Scientist: The target is the cold shock protein of Arthrobacter globiformis: MAQGTVKWFNAEKGFGFITPDDSDGDVFVHYSEIQTGGFKTLDENARVQFEIGQGAKGPQATGVTLV

The starting antibody Fv, numbered sequentially along each chain (H: for heavy, L: for light, target residues unprefixed), is: VH: EVQLVQSGAEVKKPGSSVKVSCKASGYTSKNYADSWVRQAPGQGLEWMGEIFAVVGFAYYAQKFQGRVTITADESTSTAYMELSSLRSEDTAVYYCARIVFLPKEREDYWGQGTLVTVSS VL: NFMLTQPHSVSESPGKTVTISCTRSSGSIGDGFVQWYQQRPGSAPTTVIYRNNNRPSGVPDRFSGSIDSSSNSASLTISGLKTEDEADYYCQSQDLETFIEVFGGGTKLTVL

A model of the two together, with the target as the first chain:
């Protein structure tokens, strides 16, 4: 279970990137992995908790929830 | 207001590569994508791929995967599309388009197009 | 993947109204935003509708867009047709699972 900050998210395109607290690289997030209820979107600079899993385009954030 | 100016027309031989540039002038937010779309003579629009320069993330239509590379240089406000292993059916006008995402609206800007002719 | 199907051509007289359809082959038309582009001969495309039904600045309000979940389609409607509306029109949407963007085949509008 990792924590990080939303770097960028585009709800129209359905994806974005999270900067993990203790990592040197940003992690891809698909809108389908957002577990915030309602519309699946993330605000820039939002604090999130997630796991790193394997997606269709390589490593990605999974099970993304607001902290 | 944003303007997109593309590099000039090119004539290429089969098997070679072409790199088309798209330079933006004017101020934009960082929340934008640069898309590449081509049009063969007498044909419709065909999406090739797109890049979000702010995160350095590019993705491509399956048809072009392995032959196309889309990059961006934020310091010069320029995006690039490189297509390798050219064939005669790659003869087309290649367009760049910048899509600027704002909270309640979207601004689209199109380049003038670049004719690439592939002939022996 | 899905396809977007448009009629090959439509024609109508000046002052009348035309509707160009764009039918999605699989998945829901509502799963991604639909854009519409106008392309006059010899020119780059321009965006006339974004996010299903919004007009960019400078696009006349006689251009409108809609989606219909029951027919799984989008429509571009141009009222008060003018001869300058004669152009090719393309719909476009995105496959949200793969991020791939799909264009319709295009519709030639003739204003007689």

Colleague: All the structures and outcomes here are computed, and none is measured by experiment.

Scientist: The first mutation is H:Asn31Asp, in CDR-H1, where the asparagine hydrogen-bonds to Trp8. What happens?

Colleague: It scores above the starting design and becomes the template, the design on which further mutants are built. The aspartate keeps the bond to Trp8 and adds one to Asn10. A carboxylate can accept hydrogen bonds on both oxygens, which may help in this setting.

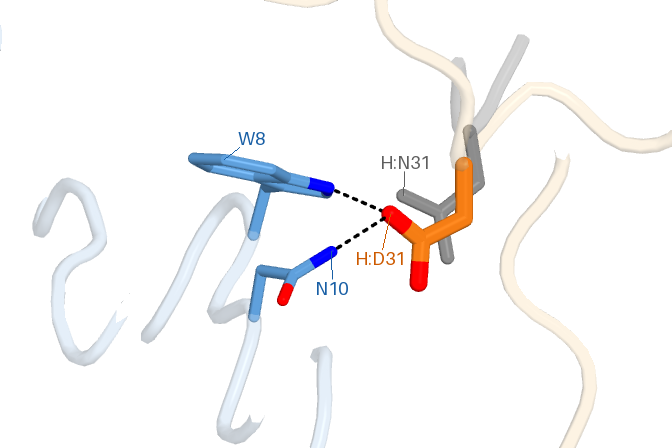
H:Asn31Asp beside Trp8 and Asn10, with the old side chain gray, the new one orange and target residues blue. Throughout, dashed lines are the polar contacts of just the one model drawn; only those that persist from model to model count as bonds in the text.

Scientist: H:Phe52, in CDR-H2, lies against Trp8, Lys13 and Phe15. How does H:Phe52Asp fare?

Colleague: It scores far below the template. The aspartate forms a salt bridge with Lys13 but gives up the ring's packing. Its neighbors change partners too: H:Glu50 loses Lys13, while H:Asp31 trades both hydrogen bonds for a salt bridge to that lysine. A small charged group is probably a poor cover for two aromatic rings.

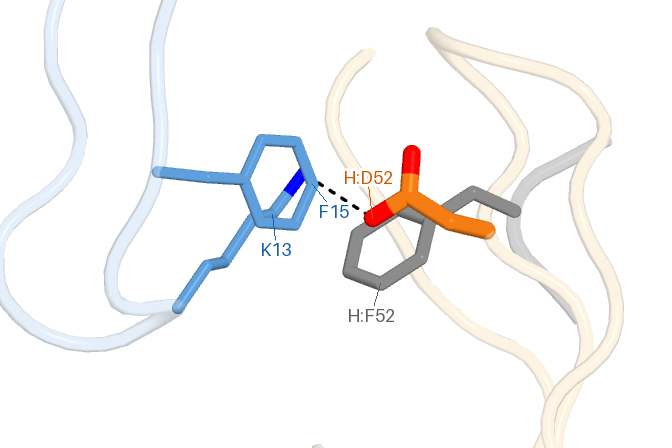
H:Phe52Asp with Lys13 and Phe15, the old binder superimposed on the new pose.

Scientist: What about H:Asp31Gln, replacing the aspartate that bonds to Trp8 and Asn10?

Colleague: That mutant scores below the template, so aspartate stays. Glutamine rests against both residues and hydrogen-bonds to Asn10 and the Phe9 backbone. However, H:Val54 loses Trp8, H:Val55 loses Lys7 and H:Phe57 loses Phe28. Accommodating the longer side chain may disturb the fit of CDR-H2.

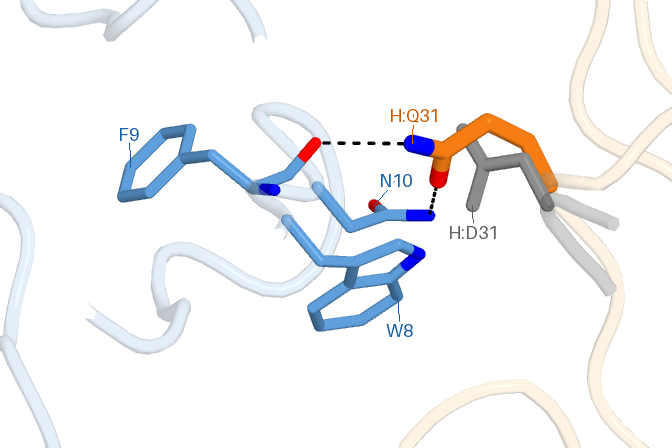
H:Asp31Gln with Trp8, Phe9 and Asn10.

Scientist: In the template's CDR-L3, L:Gln94 only grazes Glu12 and Lys13. What does L:Gln94Asp do?

Colleague: It scores slightly above the template and is carried forward. The aspartate sits against Lys13 and forms a salt bridge with it. Giving that positive side chain a negative partner plausibly explains the small gain.

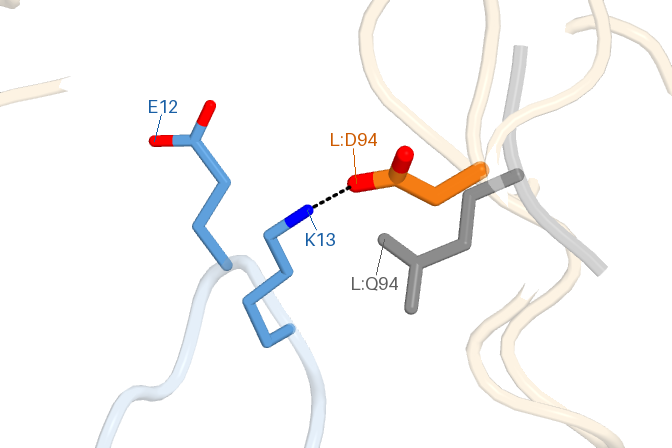
L:Gln94Asp with Glu12 and Lys13.

Scientist: H:Phe57, in CDR-H2, spans Phe15, Phe17 and Phe28. And with H:Phe57Val?

Colleague: The mutant scores below the template and is dropped. Valine reaches only Phe17. It is still hydrophobic, but seems too short to cover this broad aromatic patch.

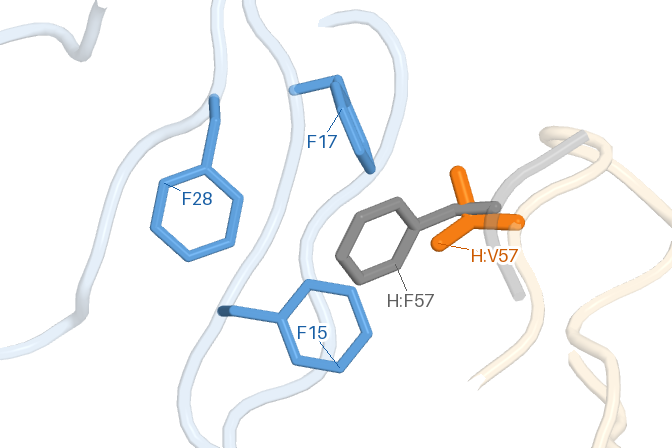
H:Phe57Val with Phe15, Phe17 and Phe28.

Scientist: L:Glu97Asp shortens a CDR-L3 residue that just brushes His30. Does it matter?

Colleague: The two score about level, and the template keeps glutamate. Aspartate also hardly meets His30, although H:Phe57 gains a contact with Lys57. Swapping one acid for another at so light a contact probably changes little.

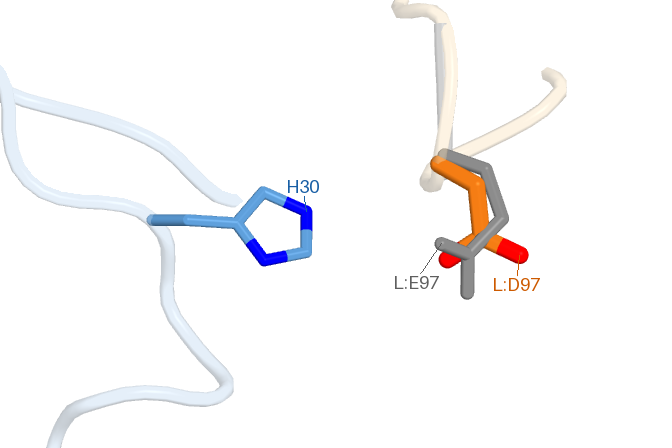
L:Glu97Asp beside His30.

Scientist: H:Arg106, in CDR-H3, makes a salt bridge with Glu12. How does H:Arg106Lys compare?

Colleague: It scores about the same, so arginine remains. Lysine keeps the bridge and lies against Glu12, while L:Arg51 loses its packing there. Either positive side chain appears to serve.

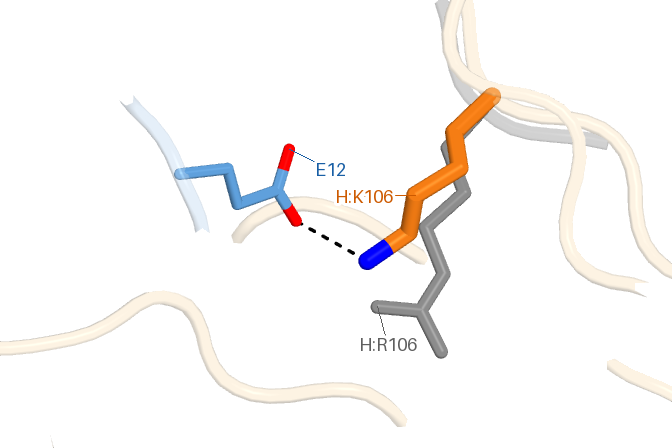
H:Arg106Lys beside Glu12.

Scientist: L:Phe99, in CDR-L3, contacts Phe15, Phe28 and His30. What comes of L:Phe99Val?

Colleague: It scores far below the template. Of those partners, valine retains only Phe15. The heavy chain is affected as well: despite some new packing, H:Asp31 loses both hydrogen bonds, H:Phe52 loses Lys13, and H:Lys30 comes near the like-charged Lys7. The short, branched side chain may leave a gap that makes the interface settle differently.

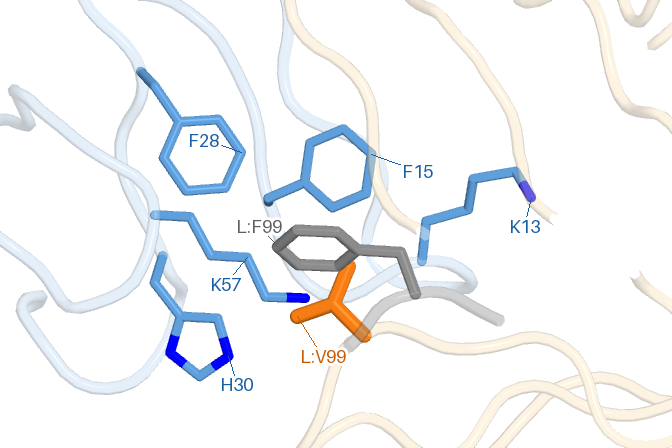
L:Phe99Val with target residues including Phe15, Phe28 and His30.

Scientist: And L:Phe99Tyr, which adds a hydroxyl to the ring touching those same residues?

Colleague: This one scores slightly below the template and is set aside. Tyrosine keeps the ring's partners, and L:Glu97 gains a hydrogen bond to Tyr31, so the contacts don't explain the dip. Placing a polar hydroxyl in largely nonpolar surroundings could carry a small cost.

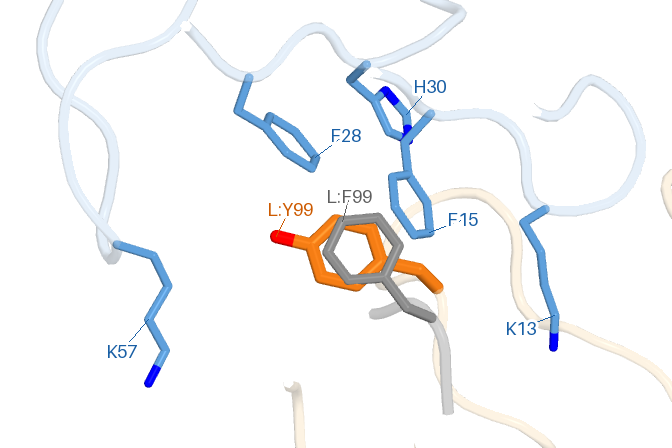
L:Phe99Tyr with target residues including Phe15, Phe28 and His30.

Scientist: What if L:Phe99Leu replaces that ring against Phe15, Phe28 and His30?

Colleague: Leucine scores above phenylalanine, and this mutant becomes the template. It keeps Phe15 and Phe28 but lets go of His30. L:Glu97 again bonds to Tyr31, though tyrosine brought that bond without a gain. More likely, leucine fits the space well, reaching Phe28 where valine cannot, with less bulk than a ring.

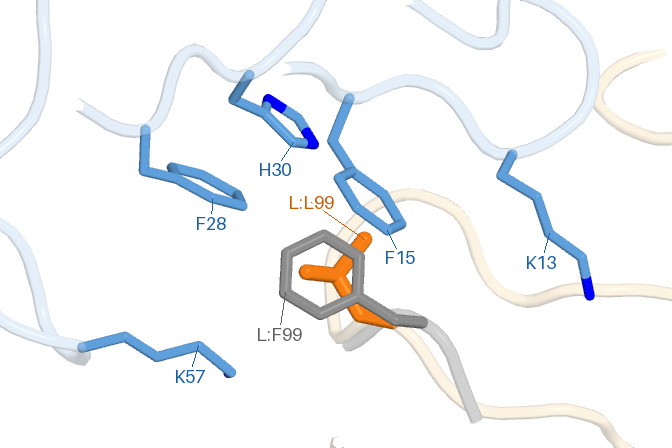
L:Phe99Leu with target residues including Phe15, Phe28 and His30.

Scientist: H:Asp31 still bonds to Trp8 and Asn10. What does the reversal, H:Asp31Asn, do now?

Colleague: It scores roughly even with the template, which keeps aspartate. Asparagine holds Trp8 and loses Asn10. The earlier advantage of aspartate may therefore depend on the rest of the design, and the Asn10 bond looks dispensable here.

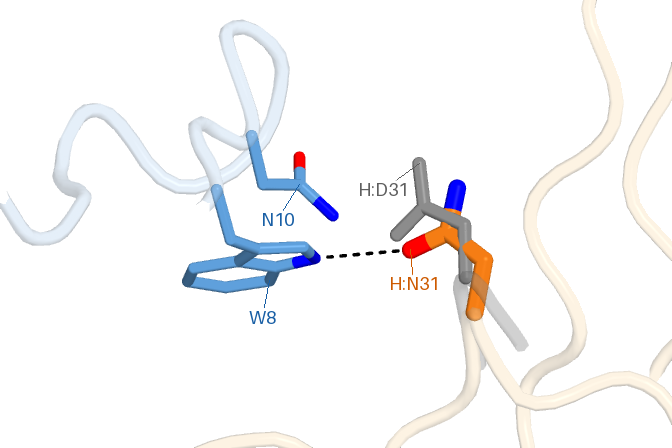
H:Asp31Asn with Trp8 and Asn10.

Scientist: In CDR-L1, L:Phe33 rests on Glu12. How about L:Phe33Tyr?

Colleague: There is no appreciable change, and phenylalanine stays. Tyrosine rests on Glu12 too, without adding a hydrogen bond to the target. The shared ring presumably does the work.

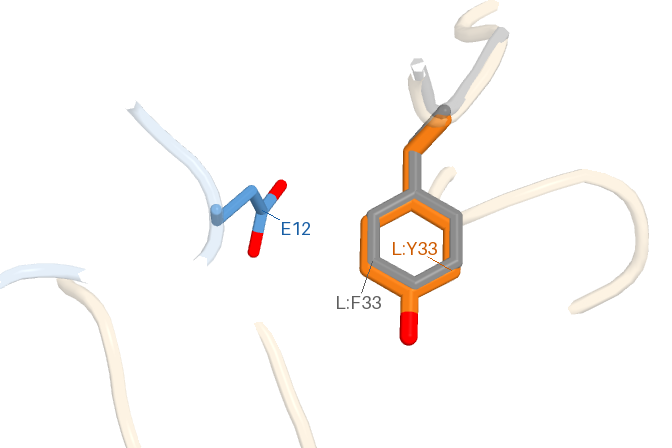
L:Phe33Tyr beside Glu12.

Scientist: H:Tyr59, in CDR-H2, touches Phe15. Where does H:Tyr59Glu land?

Colleague: About level with the template, so it isn't adopted. Glutamate gives up Phe15 for a salt bridge with Lys57. The H:Ala58 backbone also bonds to Lys57, while H:Asp31 gains packing against Trp8 and L:Asp94 against Lys13. These gains may offset the lost aromatic contact.

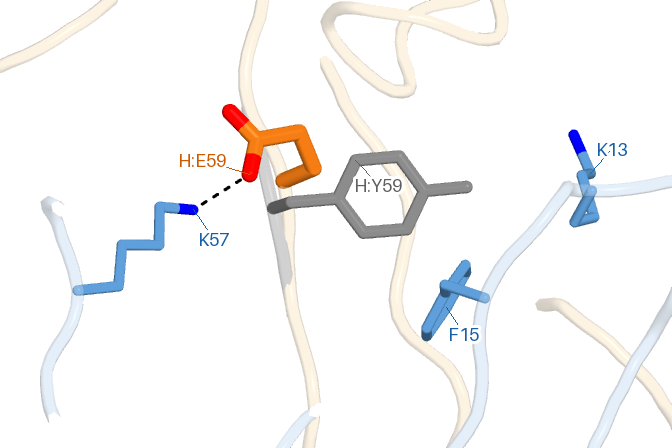
H:Tyr59Glu with Lys13, Phe15 and Lys57.

Scientist: H:Phe52Leu puts leucine where the ring meets Trp8, Lys13 and Phe15. What is the result?

Colleague: It scores below the template, and phenylalanine is retained. Leucine contacts Trp8 and Phe15 but misses Lys13. H:Asp31 and H:Phe101 both lose Asn10, and H:Phe57 loses Phe28. Taken with the aspartate mutant, this suggests that hydrophobicity helps here, but that the ring's size and flat shape matter too.

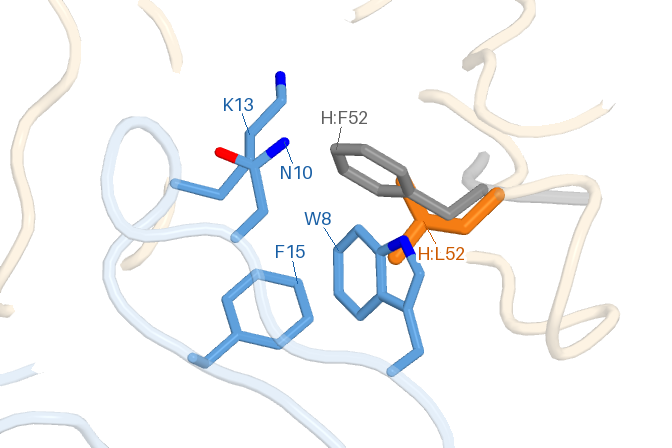
H:Phe52Leu with Trp8, Asn10, Lys13 and Phe15.

Scientist: L:Glu97 now hydrogen-bonds to Tyr31. What does L:Glu97Asp do in this template?

Colleague: It scores about the same, leaving the template unchanged. Aspartate keeps the Tyr31 bond, while L:Leu99 loses contact with Phe15 at no evident cost. Either acid seems able to reach the tyrosine.

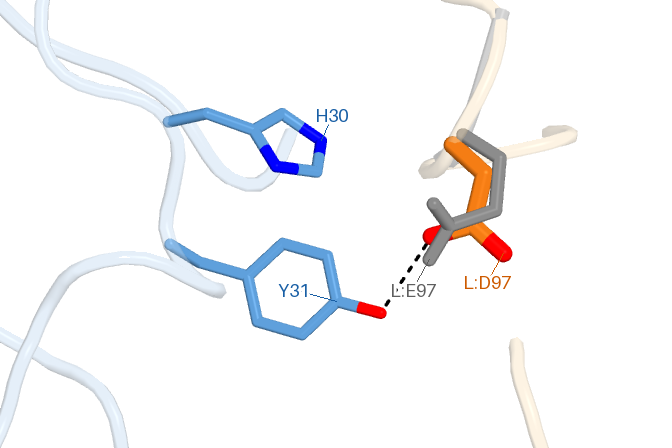
L:Glu97Asp with His30 and Tyr31.

Scientist: Which design is best overall?

Colleague: The one carrying H:Asn31Asp, L:Gln94Asp and L:Phe99Leu. It scores far above the start, and its interface is predicted with confidence. Its sequence is: VH: EVQLVQSGAEVKKPGSSVKVSCKASGYTSKDYADSWVRQAPGQGLEWMGEIFAVVGFAYYAQKFQGRVTITADESTSTAYMELSSLRSEDTAVYYCARIVFLPKEREDYWGQGTLVTVSS VL: NFMLTQPHSVSESPGKTVTISCTRSSGSIGDGFVQWYQQRPGSAPTTVIYRNNNRPSGVPDRFSGSIDSSSNSASLTISGLKTEDEADYYCQSDDLETLIEVFGGGTKLTVL

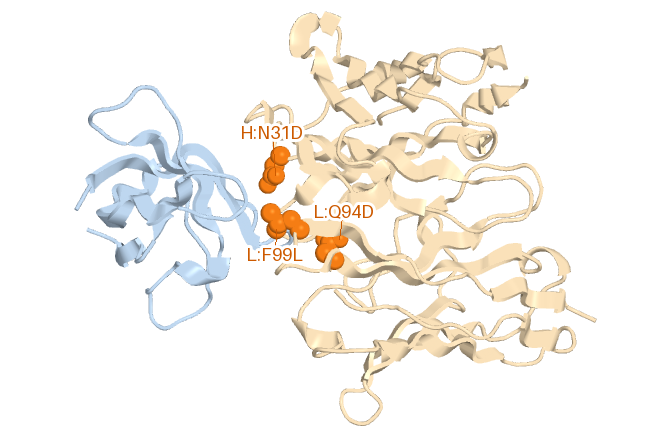
The final complex, with the target pale blue, the binder pale orange and the side chains that differ from the start as orange spheres.

Scientist: So what does this target want from a binder?

Colleague: The predictions favor well-fitted hydrophobic cover over its aromatic strand residues, Trp8, Phe15, Phe17 and Phe28. Among the side chains tried, that means phenylalanine at H:52 and H:57 and leucine at L:99. H:Val54 and H:Val55 also lie on this surface, though no mutant tests them.

They also favor complementary charges around the target loop bearing Glu12 and Lys13. Lys13 pairs with H:Glu50, L:Asp94 and L:Glu101, while Glu12 pairs with L:Arg51 and either arginine or lysine at H:106. At H:31, a short hydrogen-bonding residue, aspartate or asparagine, suits Trp8. There is latitude for either acid at L:97, phenylalanine or tyrosine at L:33, and tyrosine or glutamate at H:59.

What they disfavor is the longer glutamine at H:31, valine at H:57 or L:99, and loss of the ring at H:52, even in exchange for a salt bridge.